The target is a transposase IS200-like protein from Planctomycetaceae, or possibly one domain of it: MGQPPQPDPLAFFITWTTYGTWLPGDDRGWTKRGDSRVQPPDPQRFNESRKSLLESPLRLTQMQRQVVEDTIRQHAEFKNWTILALNVRTNHVHVIVDFPGVAPETIRQQLKQWATRALLQTESERTNWWTELGSCRYINREDDLEAAIKYVNDFQDGDRFR

The starting design is a 65-residue minibinder: QLTYKERMIARAKAAEPKLSPEQRKQLRKMMKEVEKLAAKVSDGDEELYGKLVDLNTFIRIAANQ

Predicted complex (target, then binder):
Amino acid sequence: MGQPPQPDPLAFFITWTTYGTWLPGDDRGWTKRGDSRVQPPDPQRFNESRKSLLESPLRLTQMQRQVVEDTIRQHAEFKNWTILALNVRTNHVHVIVDFPGVAPETIRQQLKQWATRALLQTESERTNWWTELGSCRYINREDDLEAAIKYVNDFQDGDRFR
Amino acid sequence: QLTYKERMIARAKAAEPKLSPEQRKQLRKMMKEVEKLAAKVSDGDEELYGKLVDLNTFIRIAANQ
């Protein structure tokens, strides 16, 4: 699915997760800064990561999921970014966005920023809402786009990320 | 048969605030209007955009209570 940057992609596939719900060492596989390969489970690292959390892992309530979805759609409309697929689950967000000429990392950062701003109205004491990074992938082929849209629309809590 | 005190306690619990269906519908209509205004804000006026987003978020939360 992930492809190298190109000047005229069909879309971006952007993913990020809620705080504490995908940790280094996770038995689902995990990623680390500077290594594009999915790392194997590491129970010791997972336990250390879990113990180092500053707040409980965040799972979005149904109302919070709706707040996030509405905020993302509103911001996309404000920026004239076309959302081709969007799925806000309890522990992550998947979005497919069409807007050549803007870096997908910029899109991810803005969507996370505005979603956080909105979520603060639902729970004023929480300070850590999301993981620091996330995934940004270029989609350059129509069959990859169709598959990605289906993947986003069909994804359920507990499924393994790809 | 409930005593007077038991009836007053049940009445107080039932009176906890929640919106009527008509009030929820009105809030959702307002939310759509705020969304339209926010979408039309100039790209350089992030302060106004942010205030409209904050207002719309408040409305979304209220309409779901």

The site is a helical surface where the target's nonpolar Met63, Val67, Phe78, Trp114 and Ala118 lie among polar and charged residues, including Asp70, Gln74, His75, Glu77, Arg117 and Gln121. The binder meets it mainly with helix 3, helped by the end of helix 2 and the loop between them. All structures and outcomes here are computed, with each swap's effect inferred from a prediction of the complex rather than measured. Each variant is compared with the parent sequence, meaning the best design so far.

Does D54E make the binder bind better? No, it is predicted to bind far worse. In helix 3, the binder's Asp54 forms a salt bridge with the target's Arg117 and a backbone hydrogen bond with Gln121. Glutamate keeps the charge but is one carbon longer, and the variant has no reliable pose, which suggests that reach matters here.

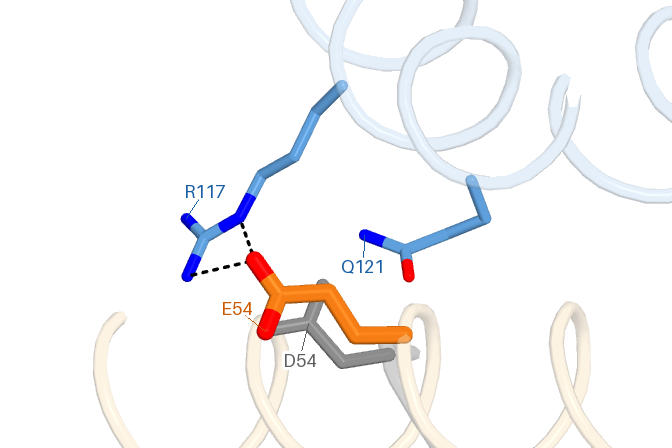
D54E beside Arg117 and Gln121, with the old side chain in gray, the new one in orange and target residues in blue. Dashes in these pictures mark polar contacts in a single prediction; the discussion ignores those that don't recur across predictions.

Might D43E make for a weaker binder? Not weaker, just about equivalent in the prediction. The loop's Asp43 forms a salt bridge with the target's Lys79, whereas Glu43 only grazes Lys79 and Phe78. That bridge seems dispensable, and the parent sequence stays.

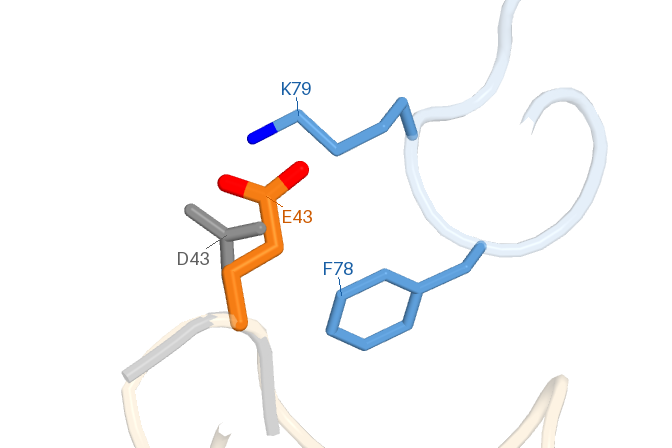
D43E with the target's Phe78 and Lys79.

Should the D54Q variant bind worse than the parent sequence? Yes, far worse by prediction. Glutamine lacks the charge that pairs Asp54 with the target's Arg117, and no dependable pose emerges. Since glutamate also fares badly, the extra length they share may be the trouble.

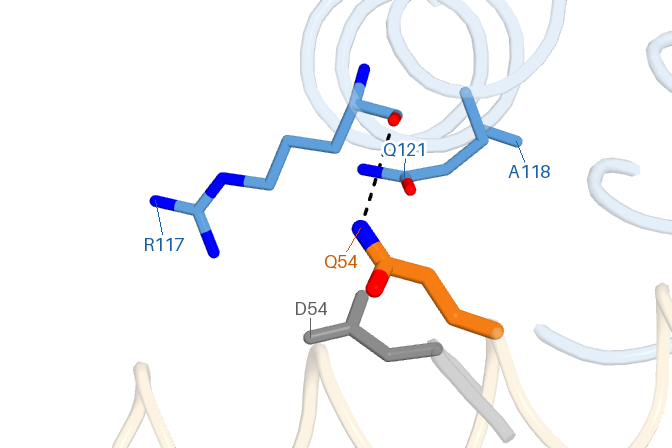
D54Q with the target's Arg117, Ala118 and Gln121.

What does N56F do to binding strength? Predicted strength drops sharply. Asn56 in helix 3 hydrogen-bonds to the target's Gln74, and with phenylalanine the binder cannot be placed confidently. A bulky ring unable to make that bond probably suits this polar spot poorly.

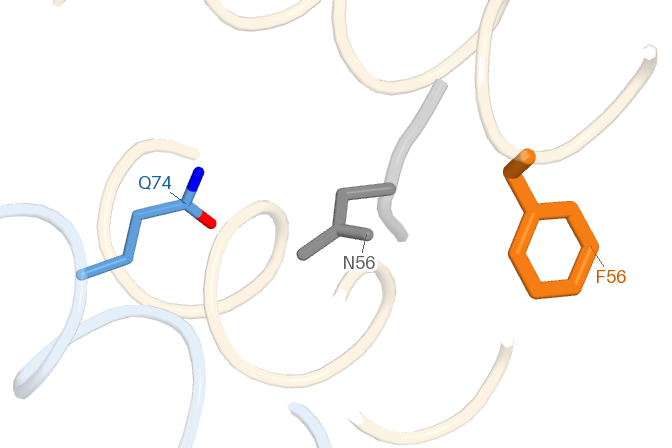
N56F laid onto the earlier design's pose, beside the target's Gln74.

Were the binder to carry S42T and K51E, how would it fare? Likely worse than the parent sequence. The loop's Ser42 only brushes the target's Phe78, and Lys51 in helix 3 only brushes Arg117. The variant's pose is uncertain, and such light contacts neither explain the loss nor single out a swap.

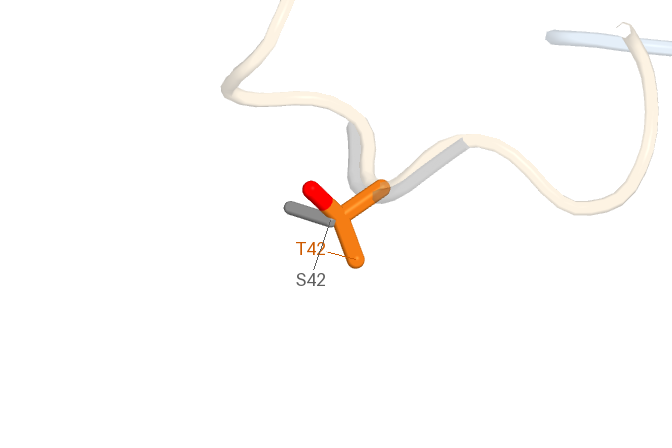
S42T, with no target residue close enough to be drawn.

Do D45N and Y49H together improve binding? Yes, predicted binding goes up, and both are carried forward. In helix 3, His49 keeps tyrosine's hydrogen bond to the target's His75 and its packing against His75, Phe78 and Trp114, and now also rests against Gln74. In the loop, Asn45 grazes Phe78 where aspartate had no steady contact, while the binder's Arg60 stops packing against Asp70. The smaller polar ring may fit better, but neither swap is tested alone.

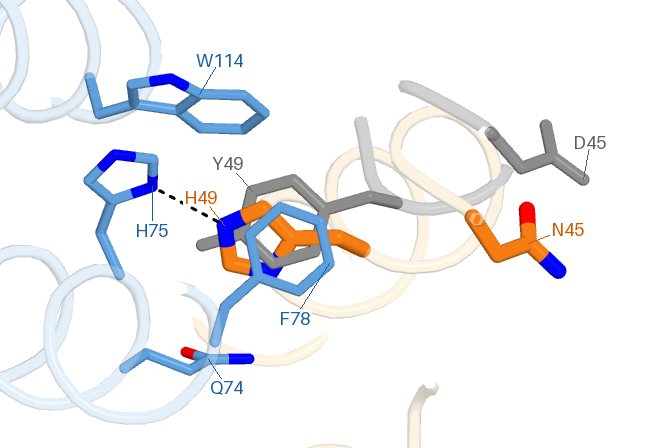
Y49H and D45N with the target's Gln74, His75, Phe78 and Trp114.

Would E46Q weaken the binder? Yes, the prediction is for much weaker binding. Glu46 in helix 3 lies against the target's Trp114, and the glutamine variant finds no trustworthy pose. The side chains are similar in shape, so the charge may matter, though this contact does not show why.

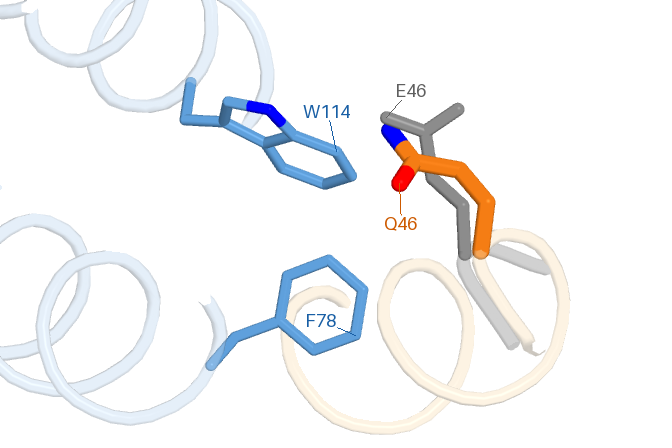
E46Q with the target's Phe78 and Trp114.

Should we expect L52H to bind worse? No, it should bind far better, and it joins the parent sequence. Leucine and histidine at this helix 3 position make the same backbone hydrogen bond with the target's Gln74, so the visible changes lie elsewhere. The binder's Tyr4 gains a hydrogen bond to Gln74, Asn56 gains one to Asp70, and Arg60 packs against Val67. Its Ala38 and Val41 stop packing against Gln74 and Phe78, and its Glu35 no longer sits near the like-charged Asp70. The benefit may come from this reseating, which engages helix 1 and eases a repulsion.

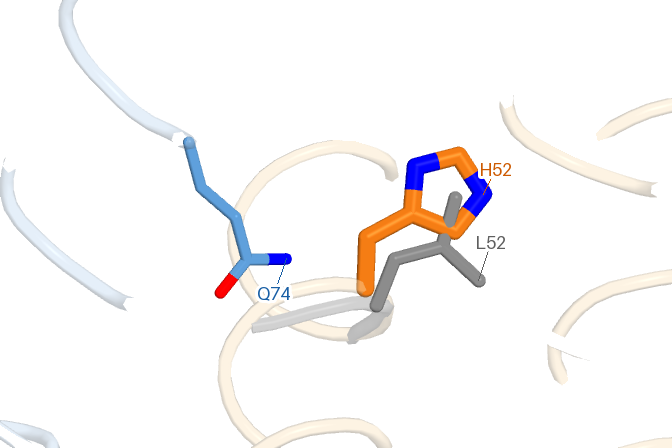
L52H beside the target's Gln74.

How does R7K affect binding strength? Predicted strength hardly changes, so arginine stays. Arg7 in helix 1 forms a salt bridge with the target's Glu77, which the shorter lysine only just reaches. This bridge, too, appears to contribute little alone.

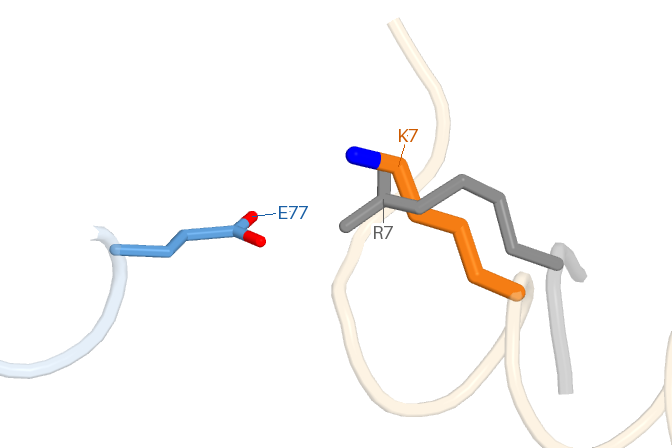
R7K beside the target's Glu77.

With I61V, how would the binder compare? Likely on par with the parent sequence, which stands. Ile61 in helix 3 packs against the target's Met63, Gln121 and Thr122, while the smaller valine keeps only Met63. The binder's Phe58 gains a backbone hydrogen bond with Gln121, and Arg60 replaces Asn64 in bonding to Gln66, perhaps offsetting the lost packing.

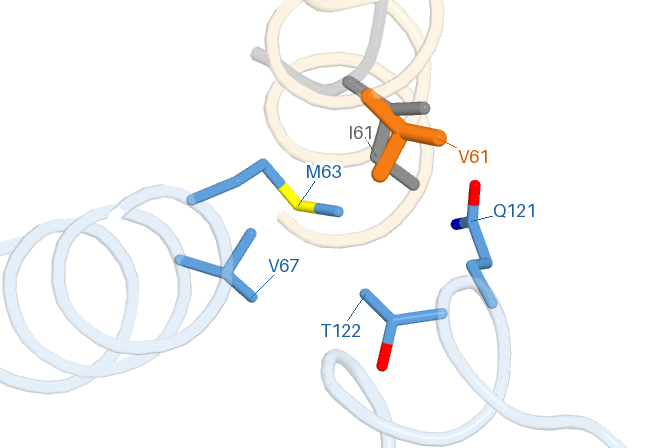
I61V with the target's Met63, Val67, Gln121 and Thr122.

Do D43N and G50Q make it bind better? No, the pair is predicted to bind far worse. By now the loop's Asp43 only skims the target's Phe78, while Gly50 in helix 3 makes light contact with Trp114 and Arg117. The variant has no convincing pose. A side chain in place of glycine could crowd the target, but the lost charge at 43 cannot be ruled out.

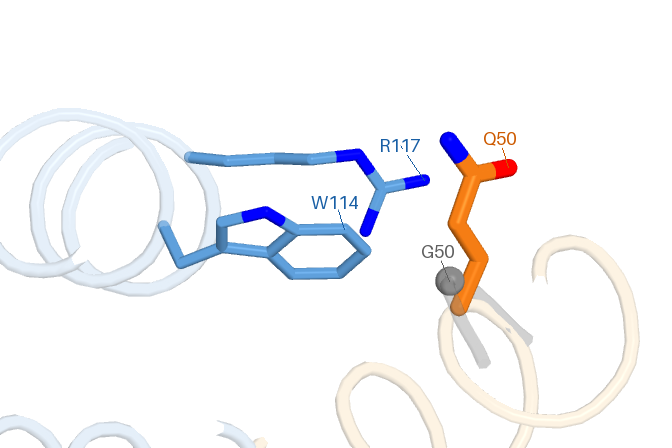
G50Q with the target's Trp114 and Arg117.

Might Q23A give a weaker binder? Not weaker but stronger, according to the prediction, and the swap is kept. Neither residue at this helix 2 position touches the target steadily. Elsewhere, the binder's Tyr4, Met8 and Glu46 gain packing against Glu77, Gln74 and Phe78 respectively, while Asn56 loses its hydrogen bond to Asp70. Alanine favors helices and may steady the fold, though the contacts offer no direct explanation.

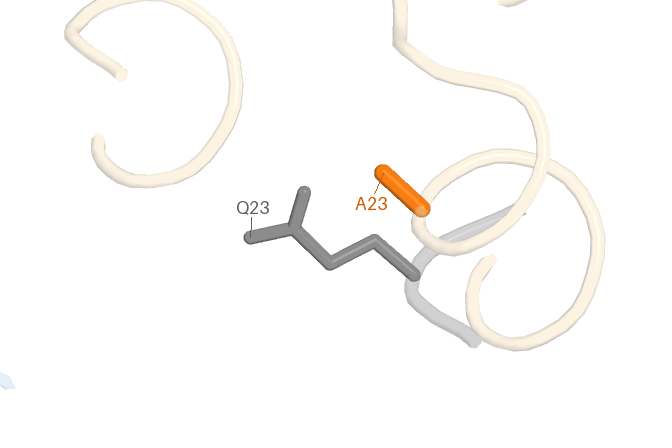
Q23A, with no target residue near enough to be drawn.

Should the G44I variant bind worse? Yes, it is expected to bind far worse. The loop's Gly44 makes only glancing contact with the target's Phe78, and isoleucine leaves the pose unresolved. Glycine allows backbone turns that branched residues resist, so the loop's shape may be at stake.

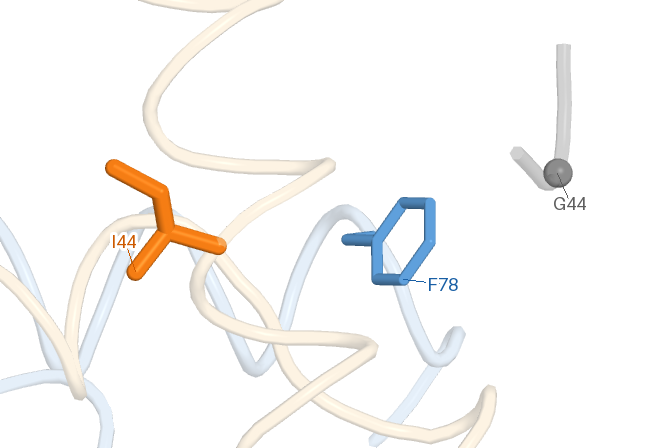
G44I laid onto the earlier design's pose, near the target's Phe78.

What is the impact of I61M? Computed binding is essentially unaffected, and isoleucine remains. Methionine packs against the same target residues, Met63, Gln121 and Thr122, and the binder's Asp54 adds packing against Gln121. Taken with valine, this suggests that position 61 accepts nonpolar side chains of varied shape.

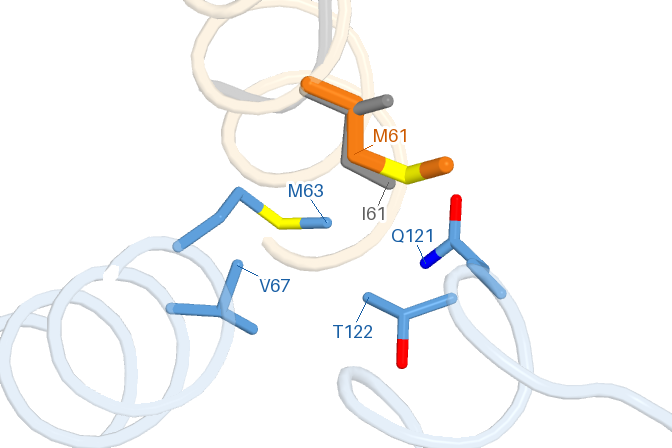
I61M with the target's Met63, Val67, Gln121 and Thr122.

Were it to carry Y4N and T57Y, how would the binder do? Likely far worse than the parent sequence. In helix 1, Tyr4 packs against the target's Glu77 and Phe78, but asparagine retains only Phe78. In helix 3, Thr57 sits against Val67, Ala118 and Gln121, and tyrosine trades Ala118 for Thr122 while hydrogen-bonding to the Gln121 backbone. The binder's Asn56 gains packing against Gln74, but Arg7 loses its bridge to Glu77, Met8 leaves Gln74, and Arg60 leaves Val67. Either the missing ring or the added bulk could be loosening the fit.

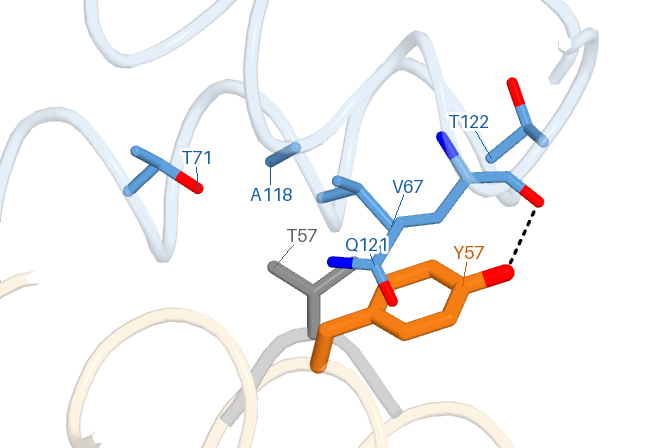
T57Y with the target's Val67, Thr71, Ala118, Gln121 and Thr122.

Do N45L and F58V raise binding? No, predicted binding falls steeply. The loop's Asn45 makes slight contact with the target's Phe78, as does Phe58 in helix 3 with Gln121, and the variant cannot be placed with confidence. These contacts do not account for the loss, though either swap might disturb the binder's own fold.

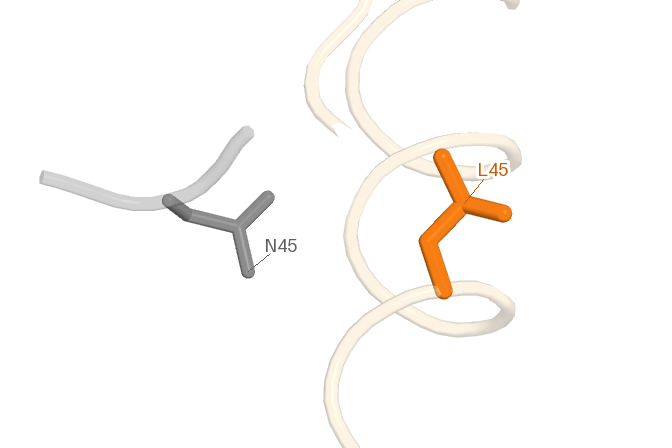
N45L laid onto the earlier design's pose, with no target residue close enough to be drawn.

The best design carries Q23A, D45N, Y49H and L52H, has a confidently modelled interface, and is predicted to bind far better than the start: QLTYKERMIARAKAAEPKLSPEARKQLRKMMKEVEKLAAKVSDGNEELHGKHVDLNTFIRIAANQ

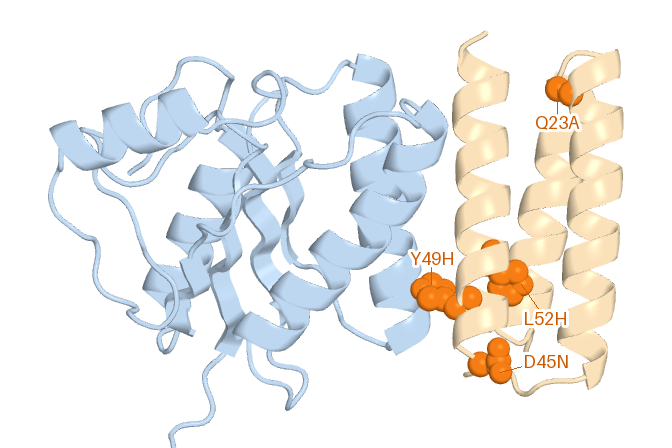
The final complex, with the target in pale blue, the binder in pale orange and side chains that differ from the start as orange spheres.

The predictions favor a binder whose helix 3 carries the interface. They favor a short acidic Asp54 facing the target's Arg117, a small polar Asn56 bonding to Gln74, Glu46 beside Phe78, and histidine at 52. The best design also sets His49 among the target's Gln74, His75, Phe78 and Trp114, Val53 against Trp114, a compact Thr57 against Ala118, and a positive Arg60 opposite Asp70. Position 61 accepts isoleucine, valine or methionine against Met63. Helix 1 adds packing through Tyr4 and Met8, and its Arg7 and Arg11 pair with the target's Glu77, although lysine serves about as well at 7. Away from the interface, alanine is favored at 23.

The predictions argue against lengthening residue 54, putting a bulky nonpolar ring at 56, neutralizing 46 or replacing Gly44 with a branched residue. Gly50, Tyr4 and Thr57 are also safest left alone, though the evidence for each comes only from paired swaps.